Side-chain changes in a minibinder against a Methanobrevibacter cofactor biosynthesis protein

A protein surface that mixes exposed aromatic rings with charged side chains and an open loop poses a chemical problem: a binder must cover the nonpolar groups while compensating the polar ones for any water they lose. The target here is the dinitrogenase iron-molybdenum cofactor biosynthesis domain-containing protein of Methanobrevibacter, and the binder is a helical minibinder of 89 residues. All structures, gains, losses and neutral effects below are computed rather than measured.

Target sequence: MRLAVASSDGKNVNLHFGKAKSIFIFDFDEEGNNKVFVEKRTVEFVLGQKHQWMKTLNTISDCDVVICVQAGFKSKFGIEESGLKLVEDEGPIDEVINRYIEHYKFMRNPL

Starting binder sequence: SLQATKAAYQRNIRLVKRYIKDYKRMIVKQKAEIADVEAMGGGGYMQRKLASMRATLADLKYELARLYRILKALREKLAATKEAIRRSQ

Here is the predicted structure of the unmutated complex.
């Protein structure tokens, strides 16, 4: 399972999906364990060009989940069509990731 | 131990209550977004967007209903565990 987090500083999830110039990638096993930081990715935006959220989406095409503060209406539709899960959350990356992973584990085995 | 089992059910009840609250908020937000798109009107593309948004809303409602069933099951298991503890004293 590969998570993408939209962060300007590698410390906080603090970016909107369509404005995320940097994205941090984390890998987990199928059980949600064994967190590995993979890499920081840079999204190249062209000044004055439309559909910048598509560039963000293309940069993370290998990911299963994206965590950002917010995604705009058009990008939400594109995210869903690509099969990428959108999570809207913010704050320290470790806390945000832990909230998602706790939810992921619970929904697999709630009893 | 029975005490560890009890504590695990209590923790999971707290978690599922939190997730129910989260899914309720997501449903309210999704309904509002659907209403905004409906107010814009439009053909083809906008109708496909609405269909996708309504499918997402249906998925959220399904998961909320599942969370309520999980809460019920956890409460039953906790009650059974508390009874087992009482009988062991």
């Amino acid at each position: 399972m590969r998570l993408a987090v939209a962060s300007s500083d590698g410390k906080n999830v603090n970016l909107h999906f369509g404005k995320a110039k940097s994205i941090f990638i984390f890998d987990f096993d199928e059980e949600g364990n064994n967190k590995v930081f993979v890499e920081k990715r840079t999204v190249e935006f062209v000044l004055g060009q439309k559909h910048q959220w598509m560039k963000t989406l293309n940069t993370i095409s290998d990911c299963d989940v994206v965590i950002c503060v917010q995604a705009g209406f058009k990008s939400k539709f594109g995210i869903e069509e690509s099969g990428l899960k959108l999570v809207e959350d913010e704050g320290p990356i470790d806390e945000v990731i832990n909230r998602y992973i706790e939810h992921y584990k619970f929904m697999r085995n709630p009893l | 131990s029975l005490q560890a089992t009890k504590a695990a059910y209590q923790r999971n009840i707290r978690l599922v209550k939190r997730y129910i609250k989260d899914y309720k908020r997501m449903i309210v937000k999704q309904k509002a977004e659907i209403a905004d798109v409906e107010a814009m009107g439009g053909g083809g593309y906008m109708q496909r967007k609405l269909a996708s948004m309504r499918a997402t809303l249906a998925d959220l409602k399904y998961e909320l209903a599942r969370l309520y069933r999980i809460l019920k099951a956890l409460r039953e298991k906790l009650a059974a565990t508390k009874e087992a503890i009482r009988r062991s004293q």

The binder's two helices span two patches of the target, one around Phe73 and Phe77 and the other running from Glu102 to the terminal loop residues Pro110 and Leu111. Each round changes the baseline, the best binder so far, and is compared with it.

Round 1 introduces N12M in the first helix, where binder Asn12 lies against target Phe106 and hydrogen-bonds to the backbone of target Pro110. By prediction, this binder should bind far less avidly than the baseline. The variant cannot be placed reliably on the target. Methionine lacks the amide that makes the hydrogen bond, a plausible cause.

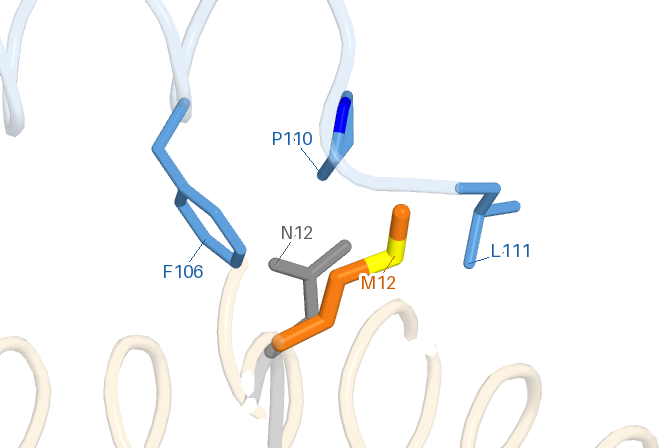
N12M is overlaid on the baseline pose, with the old side chain gray, the new one orange, and target Phe106, Pro110 and Leu111 blue. The close-ups each come from a single predicted structure, whose polar contacts are dashed; some don't hold up in repeat predictions, and the text doesn't count them.

Round 2 makes Y45M in the second helix, where binder Tyr45 rests on target Phe77. Once it is introduced, the modelled interaction persists essentially unaltered, and the baseline stays. Met45 makes no lasting contact with the target, which suggests that the tyrosine's ring contact contributes little.

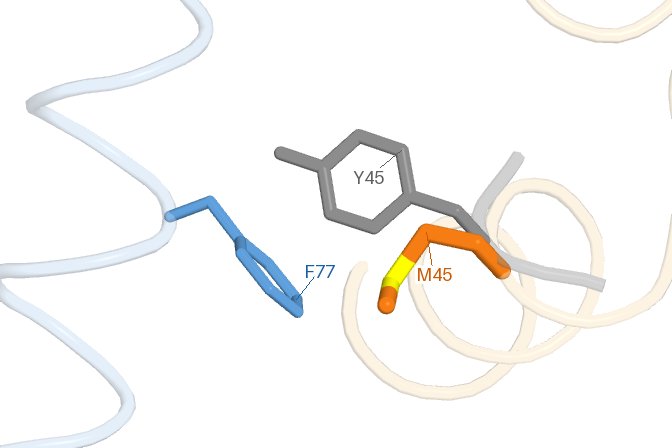
Y45M is shown beside target Phe77.

Round 3 tests V16M at binder Val16, which sits against target Phe106. Predicted affinity goes down sharply, and no dependable bound arrangement emerges. The longer side chain may not fit between the first helix and the target's ring.

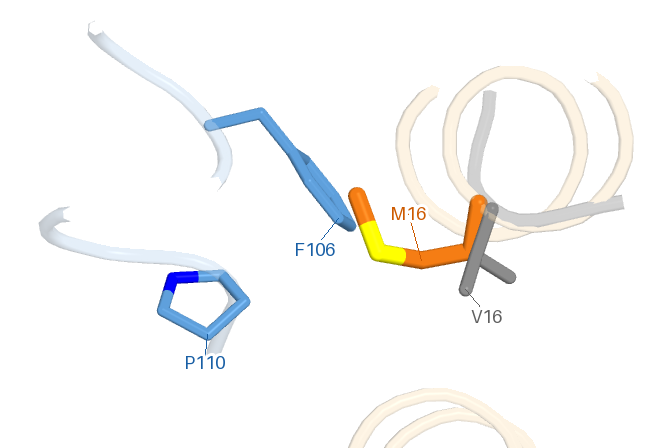
V16M is overlaid on the baseline pose near target Phe106 and Pro110.

Round 4 combines R18Y+L67M. Binder Arg18 forms a salt bridge with target Glu102, and binder Leu67 touches target Met107. The pair is predicted to leave the binder much less able to bind. Tyr18 only grazes target Arg99, while Met67 still meets Met107. Elsewhere, binder Tyr23 and Arg66 lose their hydrogen bonds to target His103 and the Met107 backbone, and binder Val37 leaves target Phe73. The disturbance reaches both patches and cannot be assigned to either change alone.

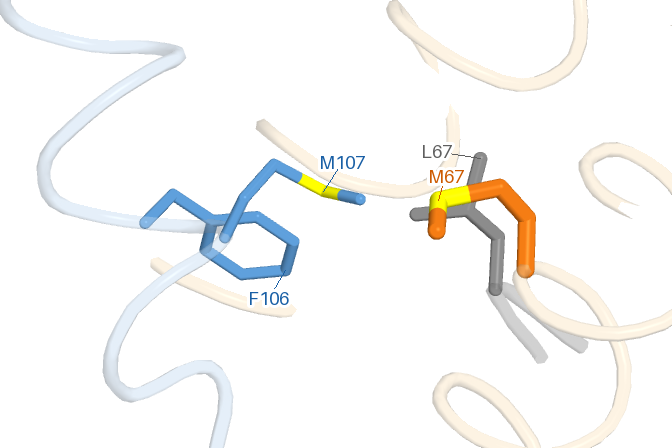
L67M is shown with target Phe106 and Met107.

Round 5 makes Y19R. Binder Tyr19 lays its ring against target His103 and Phe106 and hydrogen-bonds to the His103 backbone. In the calculation, Y19R appears to impair binding severely, leaving the binder's position uncertain. Arginine can donate hydrogen bonds, but its flexible, charged chain is probably a poor substitute for a ring packed against two others.

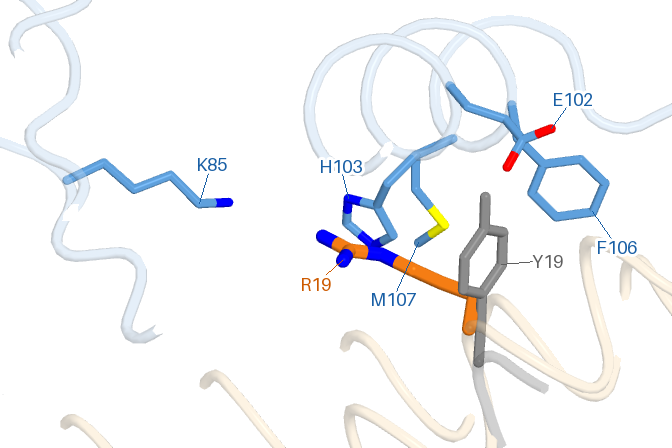
Y19R is overlaid on the baseline pose among target Lys85, Glu102, His103, Phe106 and Met107.

Round 6 returns to the contact between binder Val16 and target Phe106 with V16L. The variant is expected to bind far less avidly than the baseline. Leu16 still touches Phe106, but binder Leu15 loses that ring, binder Asn12 loses its bond to target Pro110, and binder Arg18 parts from target Glu102. As with methionine, added bulk seems to displace the surrounding helix.

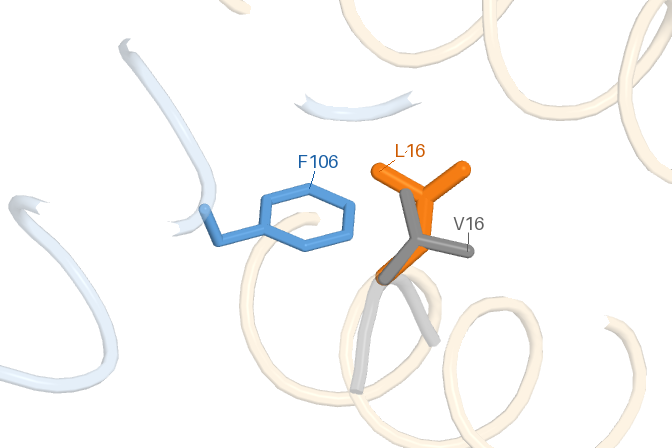
V16L is shown against target Phe106.

Round 7 tries Y45L, again replacing the binder ring that meets target Phe77. In the model, this binder should bind about as avidly as the baseline, which is retained. Leu45 has no persistent partner, although binder Arg11 gains a salt bridge to target Glu102 and binder Tyr23 settles against target His103. Both replacements suggest that the ring at position 45 is dispensable.

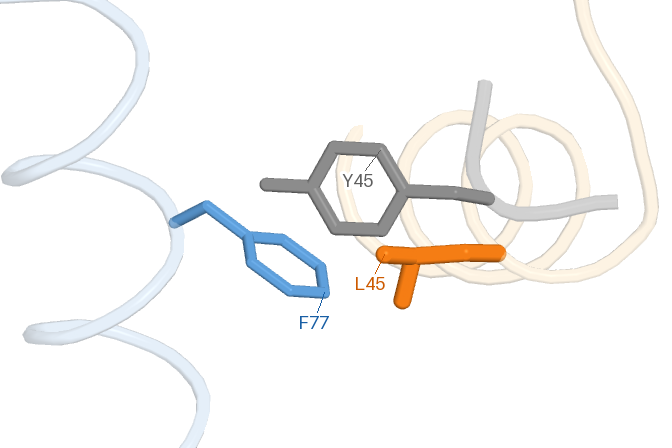
Y45L is shown beside target Phe77.

Round 8 pairs Y19S+E33F. Binder Tyr19 engages target His103 and Phe106, while binder Glu33 forms a salt bridge with target Lys76. Once both changes are introduced, the computed interaction weakens greatly, and the complex is too uncertain for new contacts to be read. Losing the ring, losing the charge pair or adding bulk at position 33 could each be responsible.

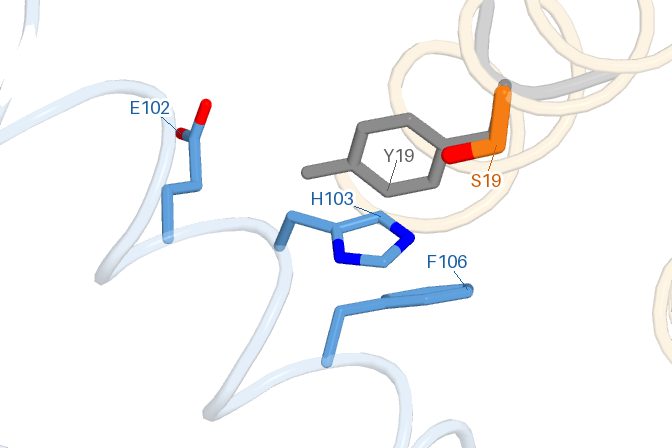
Y19S is overlaid on the baseline pose near target Glu102, His103 and Phe106.

Round 9 makes Y19F, removing only the hydroxyl through which binder Tyr19 bonds to the backbone of target His103. Predicted affinity goes down. Phe19 keeps the ring contacts with target His103 and Phe106, but its hydrogen bond is gone, as is that from binder Asn12 to target Pro110. The hydroxyl may help hold this stretch of helix in register.

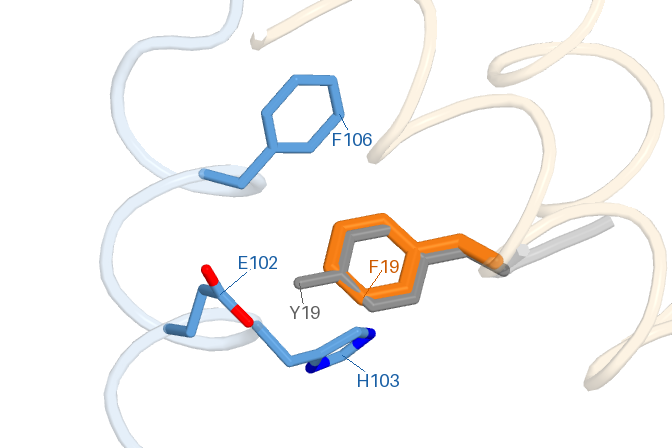
Y19F is shown with target Glu102, His103 and Phe106.

Round 10 combines R18K+Y23F, altering the salt bridge from binder Arg18 to target Glu102 and the hydrogen bond from binder Tyr23 to target His103. The variant is predicted to be far less able to bind. Lys18 finds no stable partner, Phe23 only brushes His103, and binder Asn12 again loses its bond to the target loop. Two conservative changes thus remove several polar links, though their separate costs are unknown.

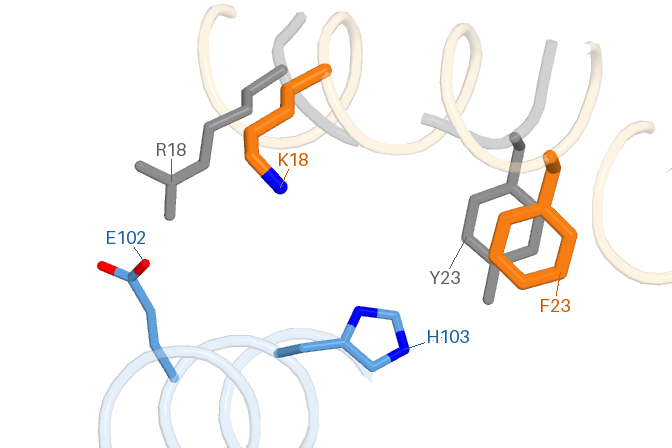
R18K+Y23F is shown with target Glu102 and His103.

Round 11 introduces A8R+K77L. Binder Ala8 has no regular contact with the target, and binder Lys77 lies against target Leu111. The pair appears to improve computed binding and is carried into the baseline. Arg8 hydrogen-bonds to the Leu111 backbone and Leu77 nestles against the same residue, while binder Ala73 loses touch with it. A polar donor and a nonpolar neighbor plausibly suit the two parts of this terminal leucine, but neither change is tested alone.

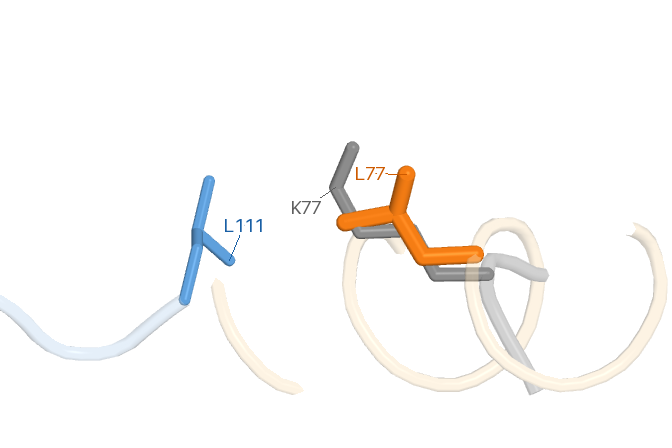
K77L is shown beside target Leu111.

Round 12 makes V16A, shortening the binder valine that abuts target Phe106. The variant is expected to bind more avidly than the baseline and replaces it. Ala16 makes only glancing contact with the ring. Taken with methionine and leucine, this suggests a tight space, where a small residue lets the neighboring side chains seat more comfortably.

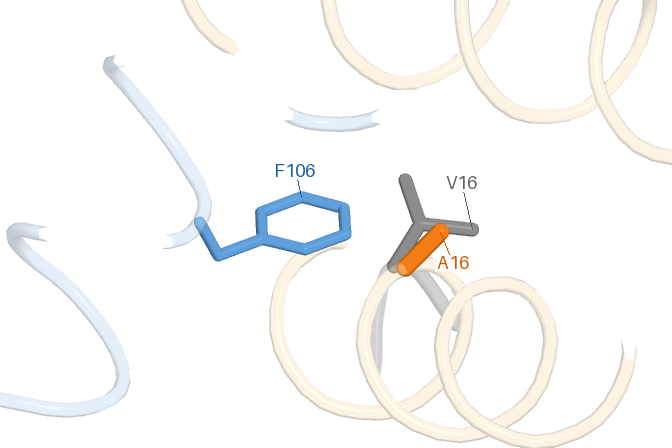
V16A is shown against target Phe106.

Round 13 tests N12I at binder Asn12, which still touches target Phe106 and bonds to the Pro110 backbone. By prediction, this binder should bind less avidly than the baseline. Ile12 merely skims target Phe106, Pro110 and Leu111. Binder Leu67 gains contact with Phe106, but a salt bridge that the baseline now has, from binder Arg11 to target Glu102, is lost. Again, a nonpolar side chain seems unable to stand in for the amide.

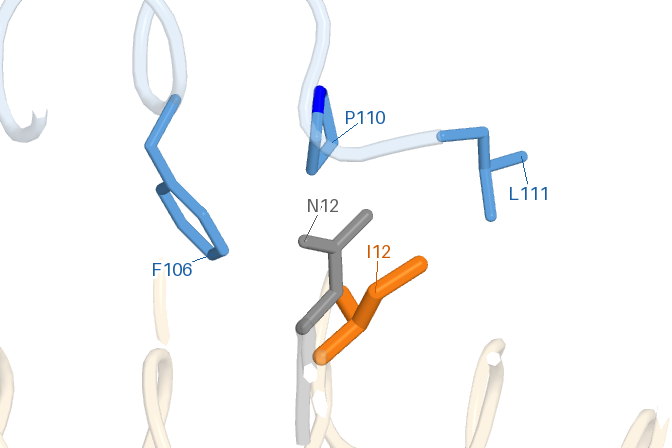
N12I is shown with target Phe106, Pro110 and Leu111.

Round 14 makes Y19Q, replacing the binder tyrosine that spans target His103 and Phe106. Once it is introduced, the modelled interaction weakens greatly. Gln19 touches and hydrogen-bonds to His103 but misses Phe106. Binder Tyr23 and Ser52 lose their bonds to target His103 and Glu80, and binder Leu77 leaves target Leu111. Hydrogen bonding without the ring is apparently insufficient.

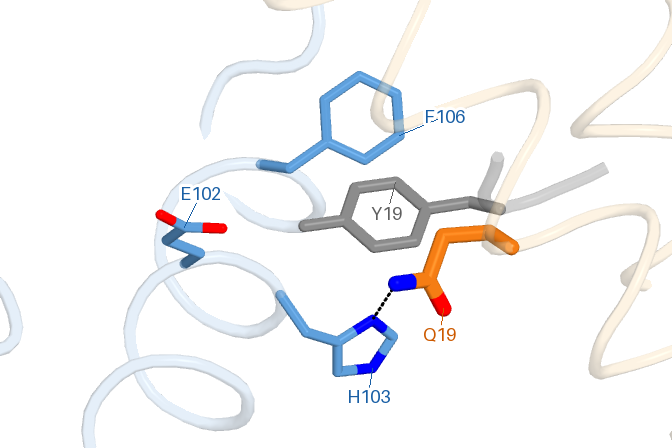
Y19Q is shown with target Glu102, His103 and Phe106.

Round 15 combines R18L+E63L. Binder Arg18 pairs with target Glu102, and binder Glu63 lightly touches target Met107. Predicted affinity stays about the same, and neither change is kept. Leu18 has no sustained contact, and Leu63 remains at the fringe of Met107. Unless the changes offset each other, this salt bridge is expendable here, perhaps because binder Arg11 also reaches Glu102.

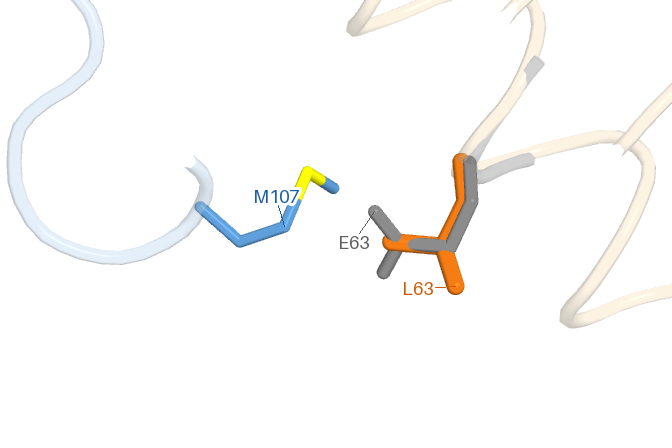
E63L is shown beside target Met107.

Round 16 makes N12Q, adding a methylene to the binder side chain that meets target Phe106 and the Pro110 backbone. The change is predicted to leave the binder about as able to bind, so Asn12 stays. Gln12 preserves both interactions, and binder Ala16 now rests on Phe106. The contrast with methionine and isoleucine implies that the amide matters more than exact length.

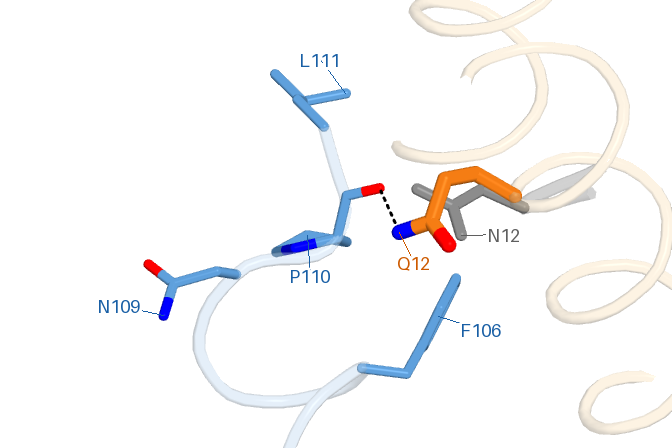
N12Q is shown with target Phe106, Asn109, Pro110 and Leu111.

Round 17 introduces K49I in the second helix. Binder Lys49 lies across target Phe73 and Phe77 and, in this baseline, hydrogen-bonds to the Phe73 backbone. K49I appears to improve predicted binding and joins the baseline. Ile49 gives up the hydrogen bond but keeps both rings, while binder Met40 and Met46 gain contact with Phe73 and binder Tyr45 with target Lys74. A compact, uncharged side chain probably lets a nonpolar cluster close around this patch.

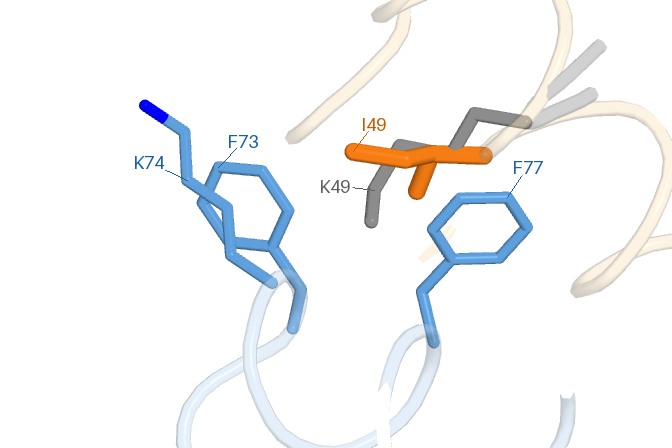
K49I is shown with target Phe73, Lys74 and Phe77.

The best design overall carries A8R+V16A+K49I+K77L. Its interface is modelled with confidence, and it is predicted to bind far better than the starting binder.

Final binder sequence: SLQATKARYQRNIRLAKRYIKDYKRMIVKQKAEIADVEAMGGGGYMQRILASMRATLADLKYELARLYRILKALRELLAATKEAIRRSQ

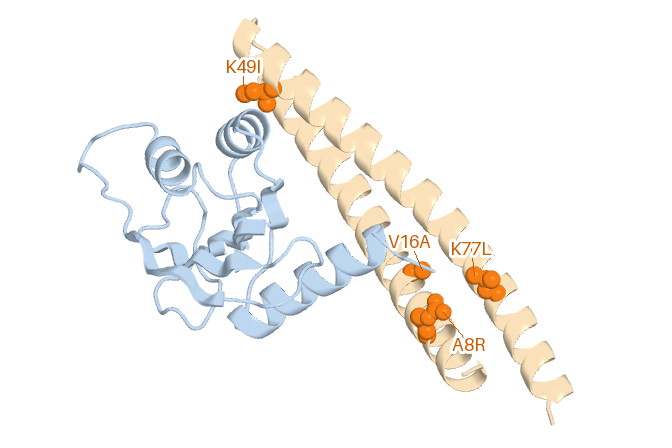
The final complex is shown with the target pale blue, the binder pale orange, and the side chains that differ from the start as orange spheres.

The predictions favor a binder whose first helix fits closely against target His103, Phe106 and the terminal loop. Binder position 19 is best served by tyrosine, with both ring and hydroxyl, position 12 by an amide that reaches the backbone of target Pro110, and position 16 by a small residue such as alanine. Binder Arg8 and Leu77 are favored as a pair around target Leu111, and isoleucine is preferred to lysine at binder position 49, against target Phe73 and Phe77. Binder Tyr23 is prudent to keep, although its role is never isolated, whereas position 45 tolerates methionine or leucine and the Arg18 salt bridge may be optional. The predictions argue against bulkier residues at binder position 16, nonpolar ones at 12 and any loss of the ring at 19.